The target was a predicted metal-binding protein from Gordonibacter.

Target sequence: MDARRGAFVCELAARTRNRGFTHYGCTPATSLSVNPAVRSLCAENRCQSYGRNWTCPPACGTLDDFSAALASRSVALVVQTVGQLEDEFDVEGMMAAERVHKERFAVLAQDALDGFNTGRQGLGSGIPRPLPLSAGACTLCTTCSCPDAPCRHPDRALVSMEAAGLMVSEACETAGLPYYHGPGAISYTSCILL

Starting nanobody (VHH), numbered sequentially along its chain: EVQLLESGGGLVQPGGSLRLSCAASGFTSDNYMLSWVRQAPGKGPEWVSGIFTGTDIIYYARSVKGRFTISRDNSKNTLYLQMNSLRAEDTAVYYCARTDDGDASLKTLSDYDYRGQGTLVTVSS

Folding the sequences together gives this model.
């Protein structure tokens, strides 16, 4: 990783706490892998977004696409939001934690893309664009335009770690983060591939 | 001023192939959805495929996925549509267009910020 990429990664990591993340870590991108079993869970369509959301399979890309994207990056910045629950049935607390996570992650993802565009305006550099991988299906629209019209927010819509085939528990472990936070808590995890 | 100019249309037999081109000029930003939109006689416009120029993310309508390939030559500001396995229902005037990213449905050609004059594709035996 050259000195300019290293400085960019360090700046983004420093900004992570300023964006409200209290749980975050970096890991080499080579410590992660694309797992077909994770993508297979999306095909079961439990969240009801399969085939109906541009950020979900099959529209979001193939596992080969994400394997190539992973192989071309050096670092994964893994970020986590932990929400406290009143009890195991606190759906409102779970939804609030998810909303907070997705909102702050969207801002951090934009920071990464803005910093890349500002620092890397030369054509043909060869350093890959940051790839933010969120949590859960995109919720920017009440009803996604997939597949009958192009995405309405192609600059903001984010594919999730799970849709990309990344195992969240593996990413947490390799980044030095707990995956499970106990029965009174819920967590949401995302990453930016750099 | 933004200009889009389509070419490459023609008459082709079912099962055949055709490649459309769109010369694009006048854009001052890289952050647009460039699309192919088609309109068959007596029908409303149908979005076919798009590419977001900011990140080169590609989208296909269900009716053409696997048969059509969108691509862009950055050095020439040219958008392409490679159409394979053509069917009679692909007969239409094909437009290169910039797609509005609002919440509105794309139901008329006026929903697109910019579009060219179109190029006719006829699939007939």
């Amino acid at each position: 990783m050259d000195a300019r990429r290293g400085a960019f990664v360090c700046e983004l990591a420093a900004r992570t706490r300023n964006r409200g993340f209290t749980h975050y870590g970096c890991t080499p991108a080579t410590s992660l892998s694309v797992n077909p079993a994770v993508r297979s869970l999306c095909a079961e369509n439990r969240c009801q977004s399969y085939g109906r959301n541009w950020t979900c399979p099959p529209a979001c890309g193939t596992l080969d696409d994400f394997s190539a994207a992973l192989a071309s990056r050096s670092v994964a910045l893994v970020v986590q939001t932990v929400g406290q629950l009143e009890d195991e049935f606190d759906v409102e607390g779970m939804m609030a934690a998810e909303r907070v996570h997705k909102e702050r992650f969207a801002v951090l993802a934009q920071d990464a893309l803005d910093g890349f565009n500002t620092g890397r305006q030369g054509l043909g550099s060869g350093i890959p664009r940051p790839l933010p991988l969120s949590a859960g299906a995109c919720t920017l629209c009440t009803t996604c335009s997939c597949p009958d019209a192009p995405c309405r927010h192609p600059d903001r819509a984010l594919v999730s770690m799970e849709a990309a085939g990344l195992m969240v528990s593996e990413a947490c472990e390799t980044a030095g983060l707990p995956y499970y936070h106990g029965p009174g808590a819920i967590s949401y995890t995302s990453c930016i591939l750099l | 001023e933004v200009q889009l100019l389509e070419s490459g249309g023609g008459l082709v037999q079912p099962g055949g192939s055709l490649r459309l081109s769109c010369a694009a000029s006048g854009f001052t930003s890289d952050n647009y959805m460039l699309s192919w939109v088609r309109q068959a006689p007596g029908k409303g416009p149908e979005w076919v495929s798009g590419i977001f120029t900011g990140t080169d993310i590609i989208y296909y309508a269900r009716s053409v996925k696997g048969r059509f390939t969108i691509s862009r030559d950055n050095s020439k500001n040219t958008l392409y549509l490679q159409m394979n396995s053509l069917r009679a229902e692909d007969t239409a005037v094909y437009y290169c267009a910039r797609t509005d990213d609002g919440d509105a449905s794309l139901k008329t050609l006026s929903d697109y910020d910019y579009r060219g004059q179109g190029t006719l594709v006829t699939v007939s035996s």

All structures and outcomes described here were computed, and remain predictions untested by experiment.

## Design 1: position 52

In the binder's CDR2 loop, phenylalanine 52 was changed to serine. Its ring had rested against the target's Pro154 and Asp155. The design scored below the starting nanobody, which remained the reference (the best design so far). The variant could not be placed reliably on the target, probably because a small polar side chain could not replace the ring's broad contact surface.

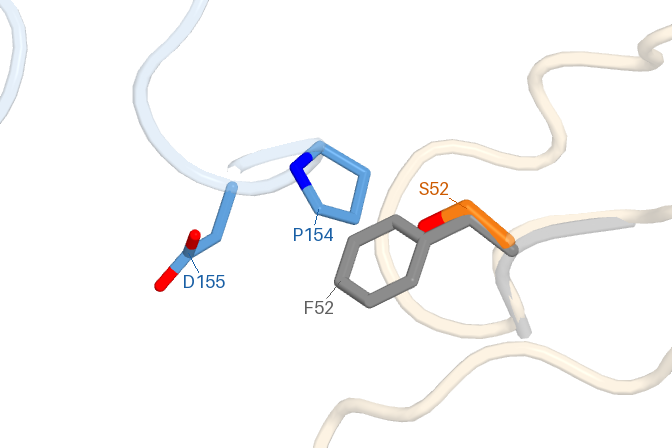
Phenylalanine 52 (gray) to serine (orange), overlaid on the reference pose, with target Pro154 and Asp155 (blue). Dashes in these pictures mark polar contacts in a single prediction; the text goes by what most predictions agree on, which may be fewer bonds.

## Design 2: position 102

Glycine 102 in CDR3, which only grazed the target's Arg152, became proline. This substitution was computed to be strongly favorable and was carried forward. Pro102 made fuller contact with Arg152. Proline adds a nonpolar ring and restricts the backbone, so it may have both enlarged the interface and steadied the loop.

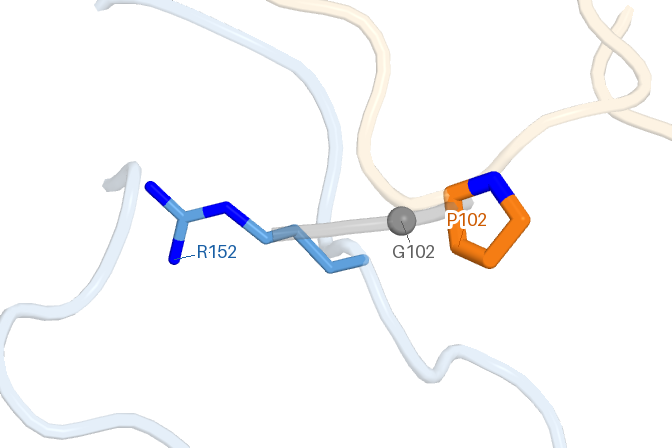
Glycine 102 to proline, beside target Arg152.

## Design 3: position 59

Tyrosine 59 in CDR2 was changed to aspartate. The tyrosine had lain against the target's Trp54, Cys151 and Pro154. The result scored far below the reference, and no dependable binding arrangement emerged. A short, charged side chain is costly to remove from water and was probably a poor match for this largely nonpolar patch.

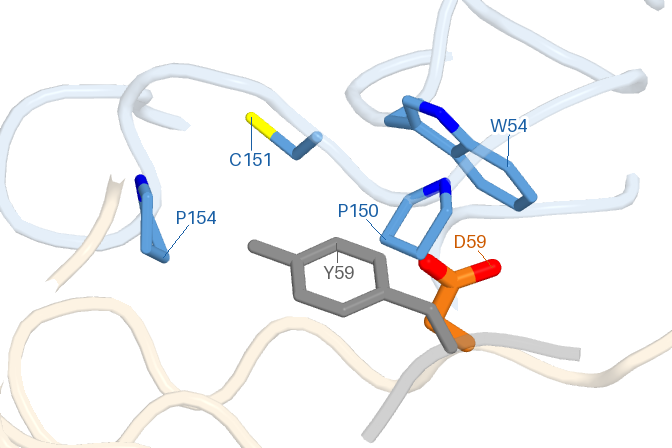
Tyrosine 59 to aspartate, with target Trp54, Pro150, Cys151 and Pro154.

## Design 4: positions 52 and 57

Two CDR2 substitutions came together: phenylalanine 52 to leucine and isoleucine 57 to phenylalanine. Phe52 had covered the target's Pro154 and Asp155, while Ile57 just reached Pro154. The pair was computed to be strongly unfavorable, and the binder's placement became uncertain. Losing the flat ring at 52, adding bulk at 57, or both could have been responsible.

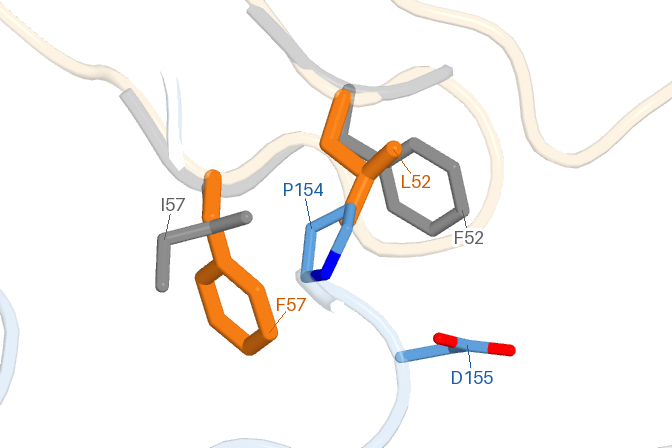
Phenylalanine 52 to leucine and isoleucine 57 to phenylalanine, overlaid on the reference pose, with target Pro154 and Asp155.

## Design 5: position 105

Serine 105, a CDR3 residue with no consistent target contact, was changed to aspartate. The design scored about level with the reference, and serine was retained. Asp105 did not engage the target either, which may explain why the added charge made little difference.

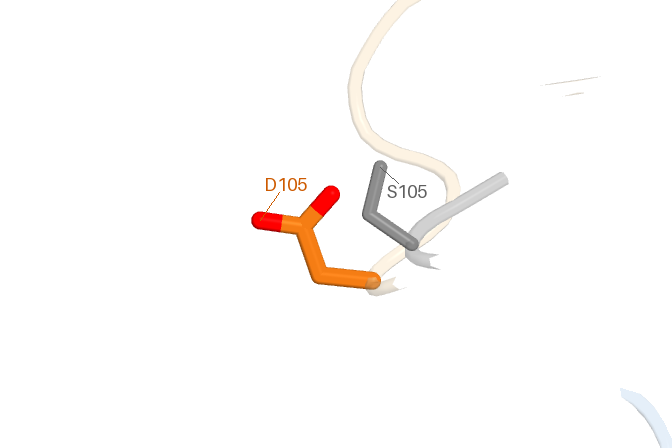
Serine 105 to aspartate, with no target residue near enough to draw.

## Design 6: position 33

In CDR1, methionine 33 was changed to leucine. The methionine had leaned on two target prolines, Pro150 and Pro154. This design fell far below the reference and yielded no trustworthy model of the complex. Both side chains are hydrophobic, so shape was the likelier issue: branched leucine may not have fitted where the longer, flexible methionine reached both rings.

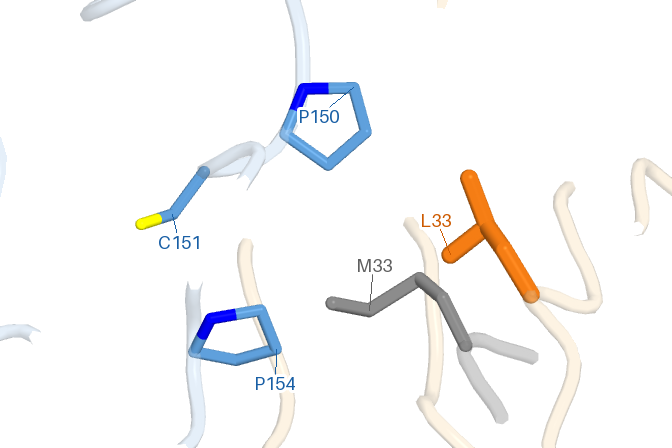
Methionine 33 to leucine, near target Pro150, Cys151 and Pro154.

## Design 7: position 59

Changing tyrosine 59 to leucine placed an aliphatic side chain where the CDR2 ring had met the target's Trp54, Cys151 and Pro154. The substitution was computed to be highly unfavorable. As with aspartate, the binder's position was left in doubt. Hydrophobicity alone therefore seemed insufficient, and the patch probably needed tyrosine's reach or flat aromatic face.

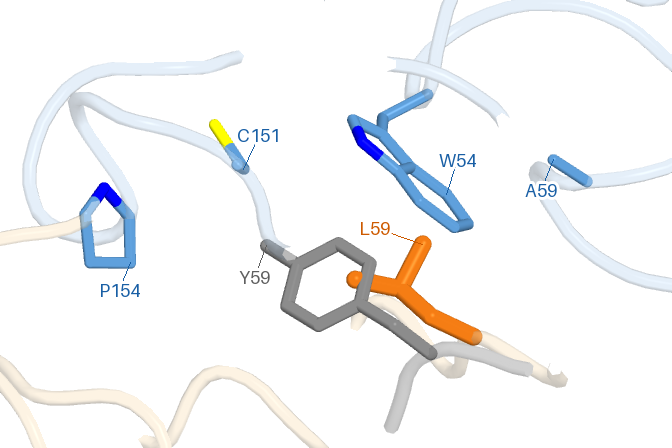
Tyrosine 59 to leucine, with target Trp54, Ala59, Cys151 and Pro154.

## Design 8: position 106

Leucine 106 in CDR3, which sat against the target's Pro150, became glycine. The design scored far below the reference. Gly106 kept no lasting contact with the target. Removing the side chain probably left Pro150 less well covered, and glycine's flexibility may also have loosened the loop.

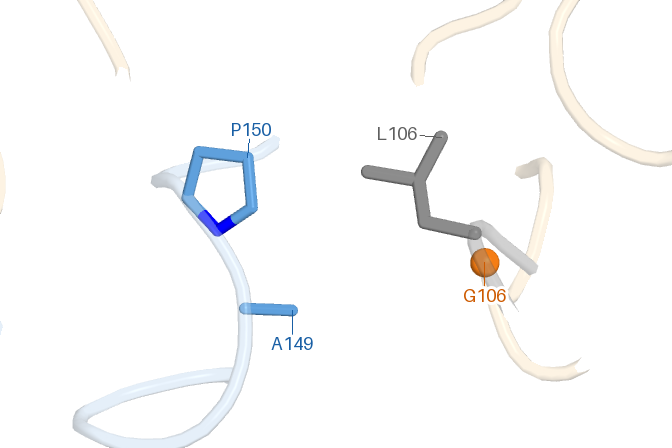
Leucine 106 to glycine, beside target Ala149 and Pro150.

## Design 9: position 52

Phenylalanine 52, the CDR2 partner of the target's Pro154 and Asp155, was changed to asparagine. The computed effect was strongly unfavorable, and the variant had no well-defined place on the target. As with serine, a small polar group appeared unable to stand in for a ring lying against proline, although the contacts did not explain why asparagine cost more.

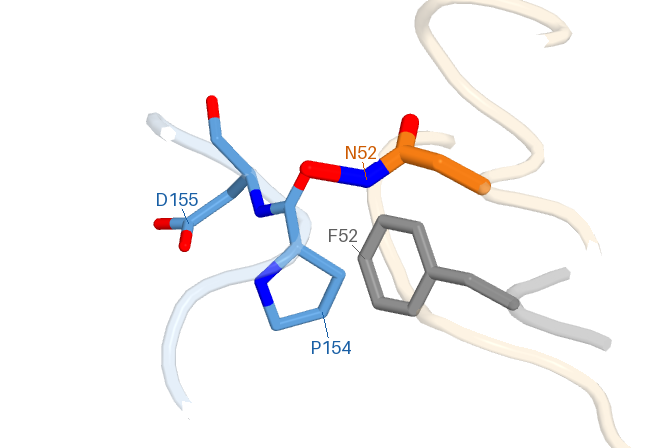
Phenylalanine 52 to asparagine, with target Pro154 and Asp155.

## Design 10: positions 31 and 52

This design combined asparagine 31 to lysine in CDR1 with phenylalanine 52 to tryptophan in CDR2. Asn31 had no regular target partner, whereas Phe52 lay on the target's Pro154 and Asp155. The pair scored above the reference, and both substitutions joined Pro102 in the new reference.

Lys31 formed a salt bridge with Asp155. Trp52 preserved the ring contacts and added a hydrogen bond to the same aspartate, which suits an indole with its NH donor. Either interaction could have helped, but their contributions could not be separated.

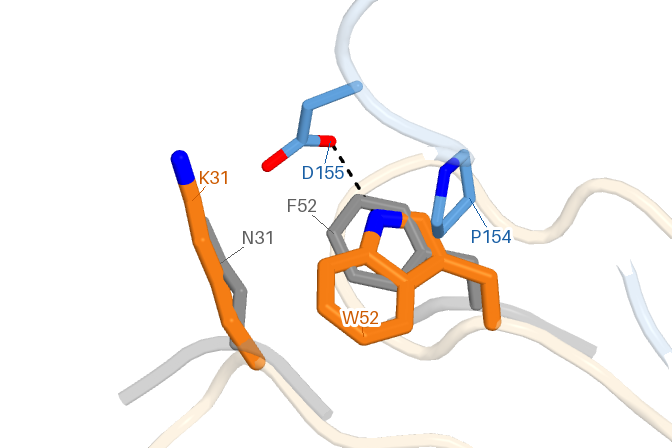
Asparagine 31 to lysine and phenylalanine 52 to tryptophan, with target Pro154 and Asp155.

## Design 11: position 52

Tryptophan 52 was changed to glutamine. The indole had contacted the target's Pro154 and Asp155 and hydrogen-bonded to the latter. Glutamine scored far below the reference, with no reliable bound arrangement. It can also donate hydrogen bonds, so the missing aromatic surface was the more likely cause.

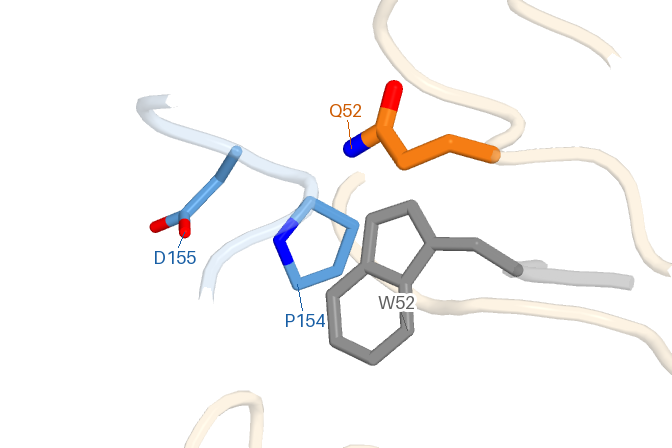
Tryptophan 52 to glutamine, beside target Pro154 and Asp155.

## Design 12: position 104

Alanine 104 in CDR3, which had no persistent contact with the target, became threonine. The substitution was computed to be favorable, and this design became the reference.

Thr104 itself only brushed the target's Arg152, but its neighbors gained contacts. The binder's Pro102 now reached target Pro154, while its Asp103 settled against target His153 and formed a backbone-to-backbone hydrogen bond with Arg152. Threonine's branching close to the backbone may have favored a loop shape that fitted this stretch more closely.

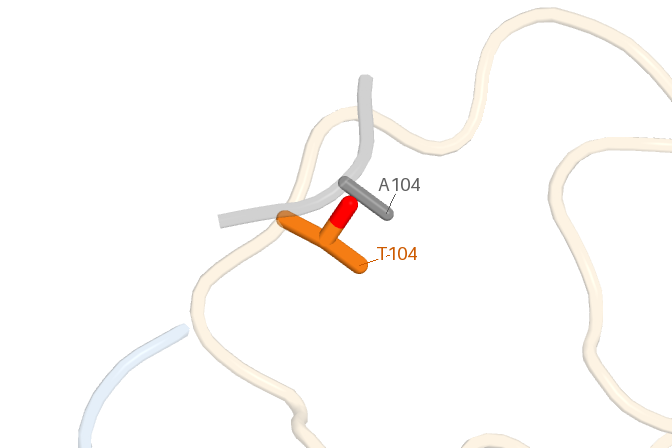
Alanine 104 to threonine, with no target residue within drawing range.

## Design 13: position 52

Tryptophan 52 to tyrosine exchanged the ring that covered the target's Pro154 and Asp155 and donated a hydrogen bond to Asp155. The design scored below the reference. Tyr52 made the same kinds of contact, including the hydrogen bond, but the binder's Lys31 lost its salt bridge to Asp155. The different ring may have shifted the local geometry enough to separate the charges.

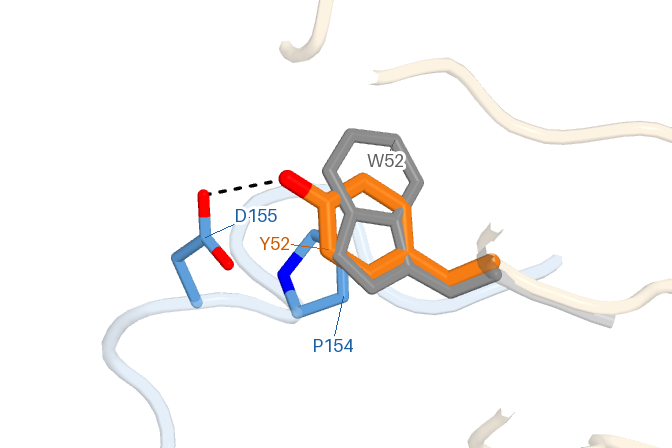
Tryptophan 52 to tyrosine, with target Pro154 and Asp155.

## Design 14: positions 35 and 102

Serine 35 to phenylalanine in CDR1 was paired with proline 102 to lysine in CDR3. Ser35 had lightly touched the target's Pro150, and Pro102 had rested on its Arg152 and Pro154. Together they were computed to be strongly unfavorable, leaving the complex poorly defined. Phenylalanine may have crowded the interface, while lysine may have relaxed the loop or repelled Arg152. Neither was tested alone.

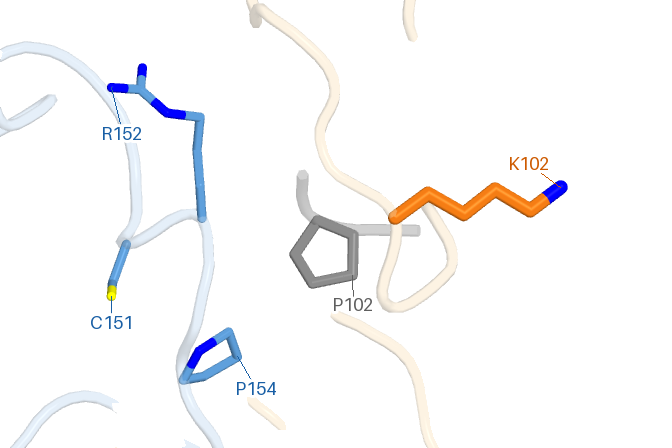
Proline 102 to lysine, overlaid on the reference pose, with target Cys151, Arg152 and Pro154.

## Design 15: positions 29 and 57

Serine 29 in CDR1 was changed to leucine, and isoleucine 57 in CDR2 to methionine. Ser29 had no stable target contact, and Ile57 only skimmed the target's Pro154. The design scored far below the reference.

Leu29 still lacked a partner and Met57 remained marginal, but the binder's Lys31 lost its salt bridge to target Asp155, and its Met33 and Pro102 both lost contact with Pro154. One or both substitutions may have displaced the binding loops.

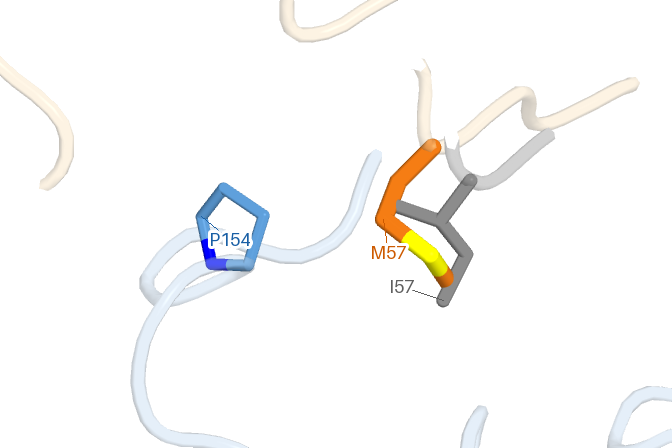
Isoleucine 57 to methionine, beside target Pro154.

## The best design and what the predictions favored

Design 12 was the best overall, scoring far above the start with a confidently predicted interface. It carried asparagine 31 to lysine, phenylalanine 52 to tryptophan, glycine 102 to proline and alanine 104 to threonine.

Final sequence: EVQLLESGGGLVQPGGSLRLSCAASGFTSDKYMLSWVRQAPGKGPEWVSGIWTGTDIIYYARSVKGRFTISRDNSKNTLYLQMNSLRAEDTAVYYCARTDDPDTSLKTLSDYDYRGQGTLVTVSS

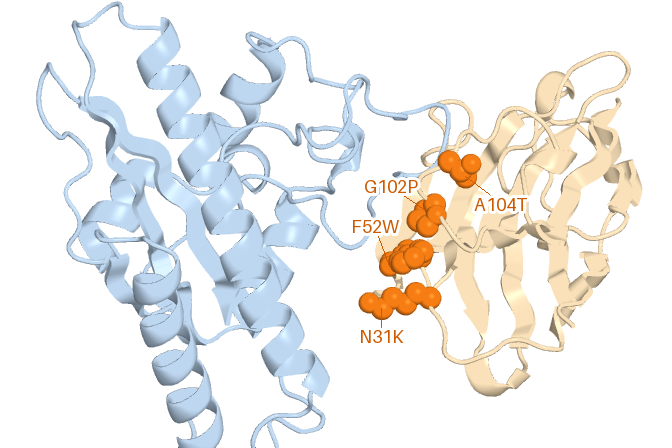
The final complex, with the target in pale blue, the binder in pale orange and side chains that differ from the start as orange spheres.

The predictions favored a binder that closely covered the target's proline-rich loop from Pro147 to Asp155, together with nearby Trp54. The binder's Met33, Tyr59 and Leu106 supplied much of the nonpolar surface, suggesting a need for a flexible hydrophobic chain at 33, an aromatic ring at 59 and hydrophobic bulk at 106. Its framework also took part, though it was never varied: Trp47 lay against target Trp54 and Asp148 through Pro150, while Arg62 met target Pro147 and hydrogen-bonded to the backbone of target Gly51.

Around the target's Pro154 and Asp155, the preferred combination was an aromatic hydrogen-bond donor at binder position 52, tryptophan ahead of tyrosine, with a positive lysine at 31. In CDR3, proline at 102 and threonine at 104 were favored, probably for shaping the loop so that Asp103 could pair with the target's backbone.

The predictions argued against smaller polar residues at 52, leucine at 33, aspartate or leucine at 59, and glycine at 106. The paired substitutions at 52 and 57, 35 and 102, and 29 and 57 were also disfavored, although no single member could be blamed.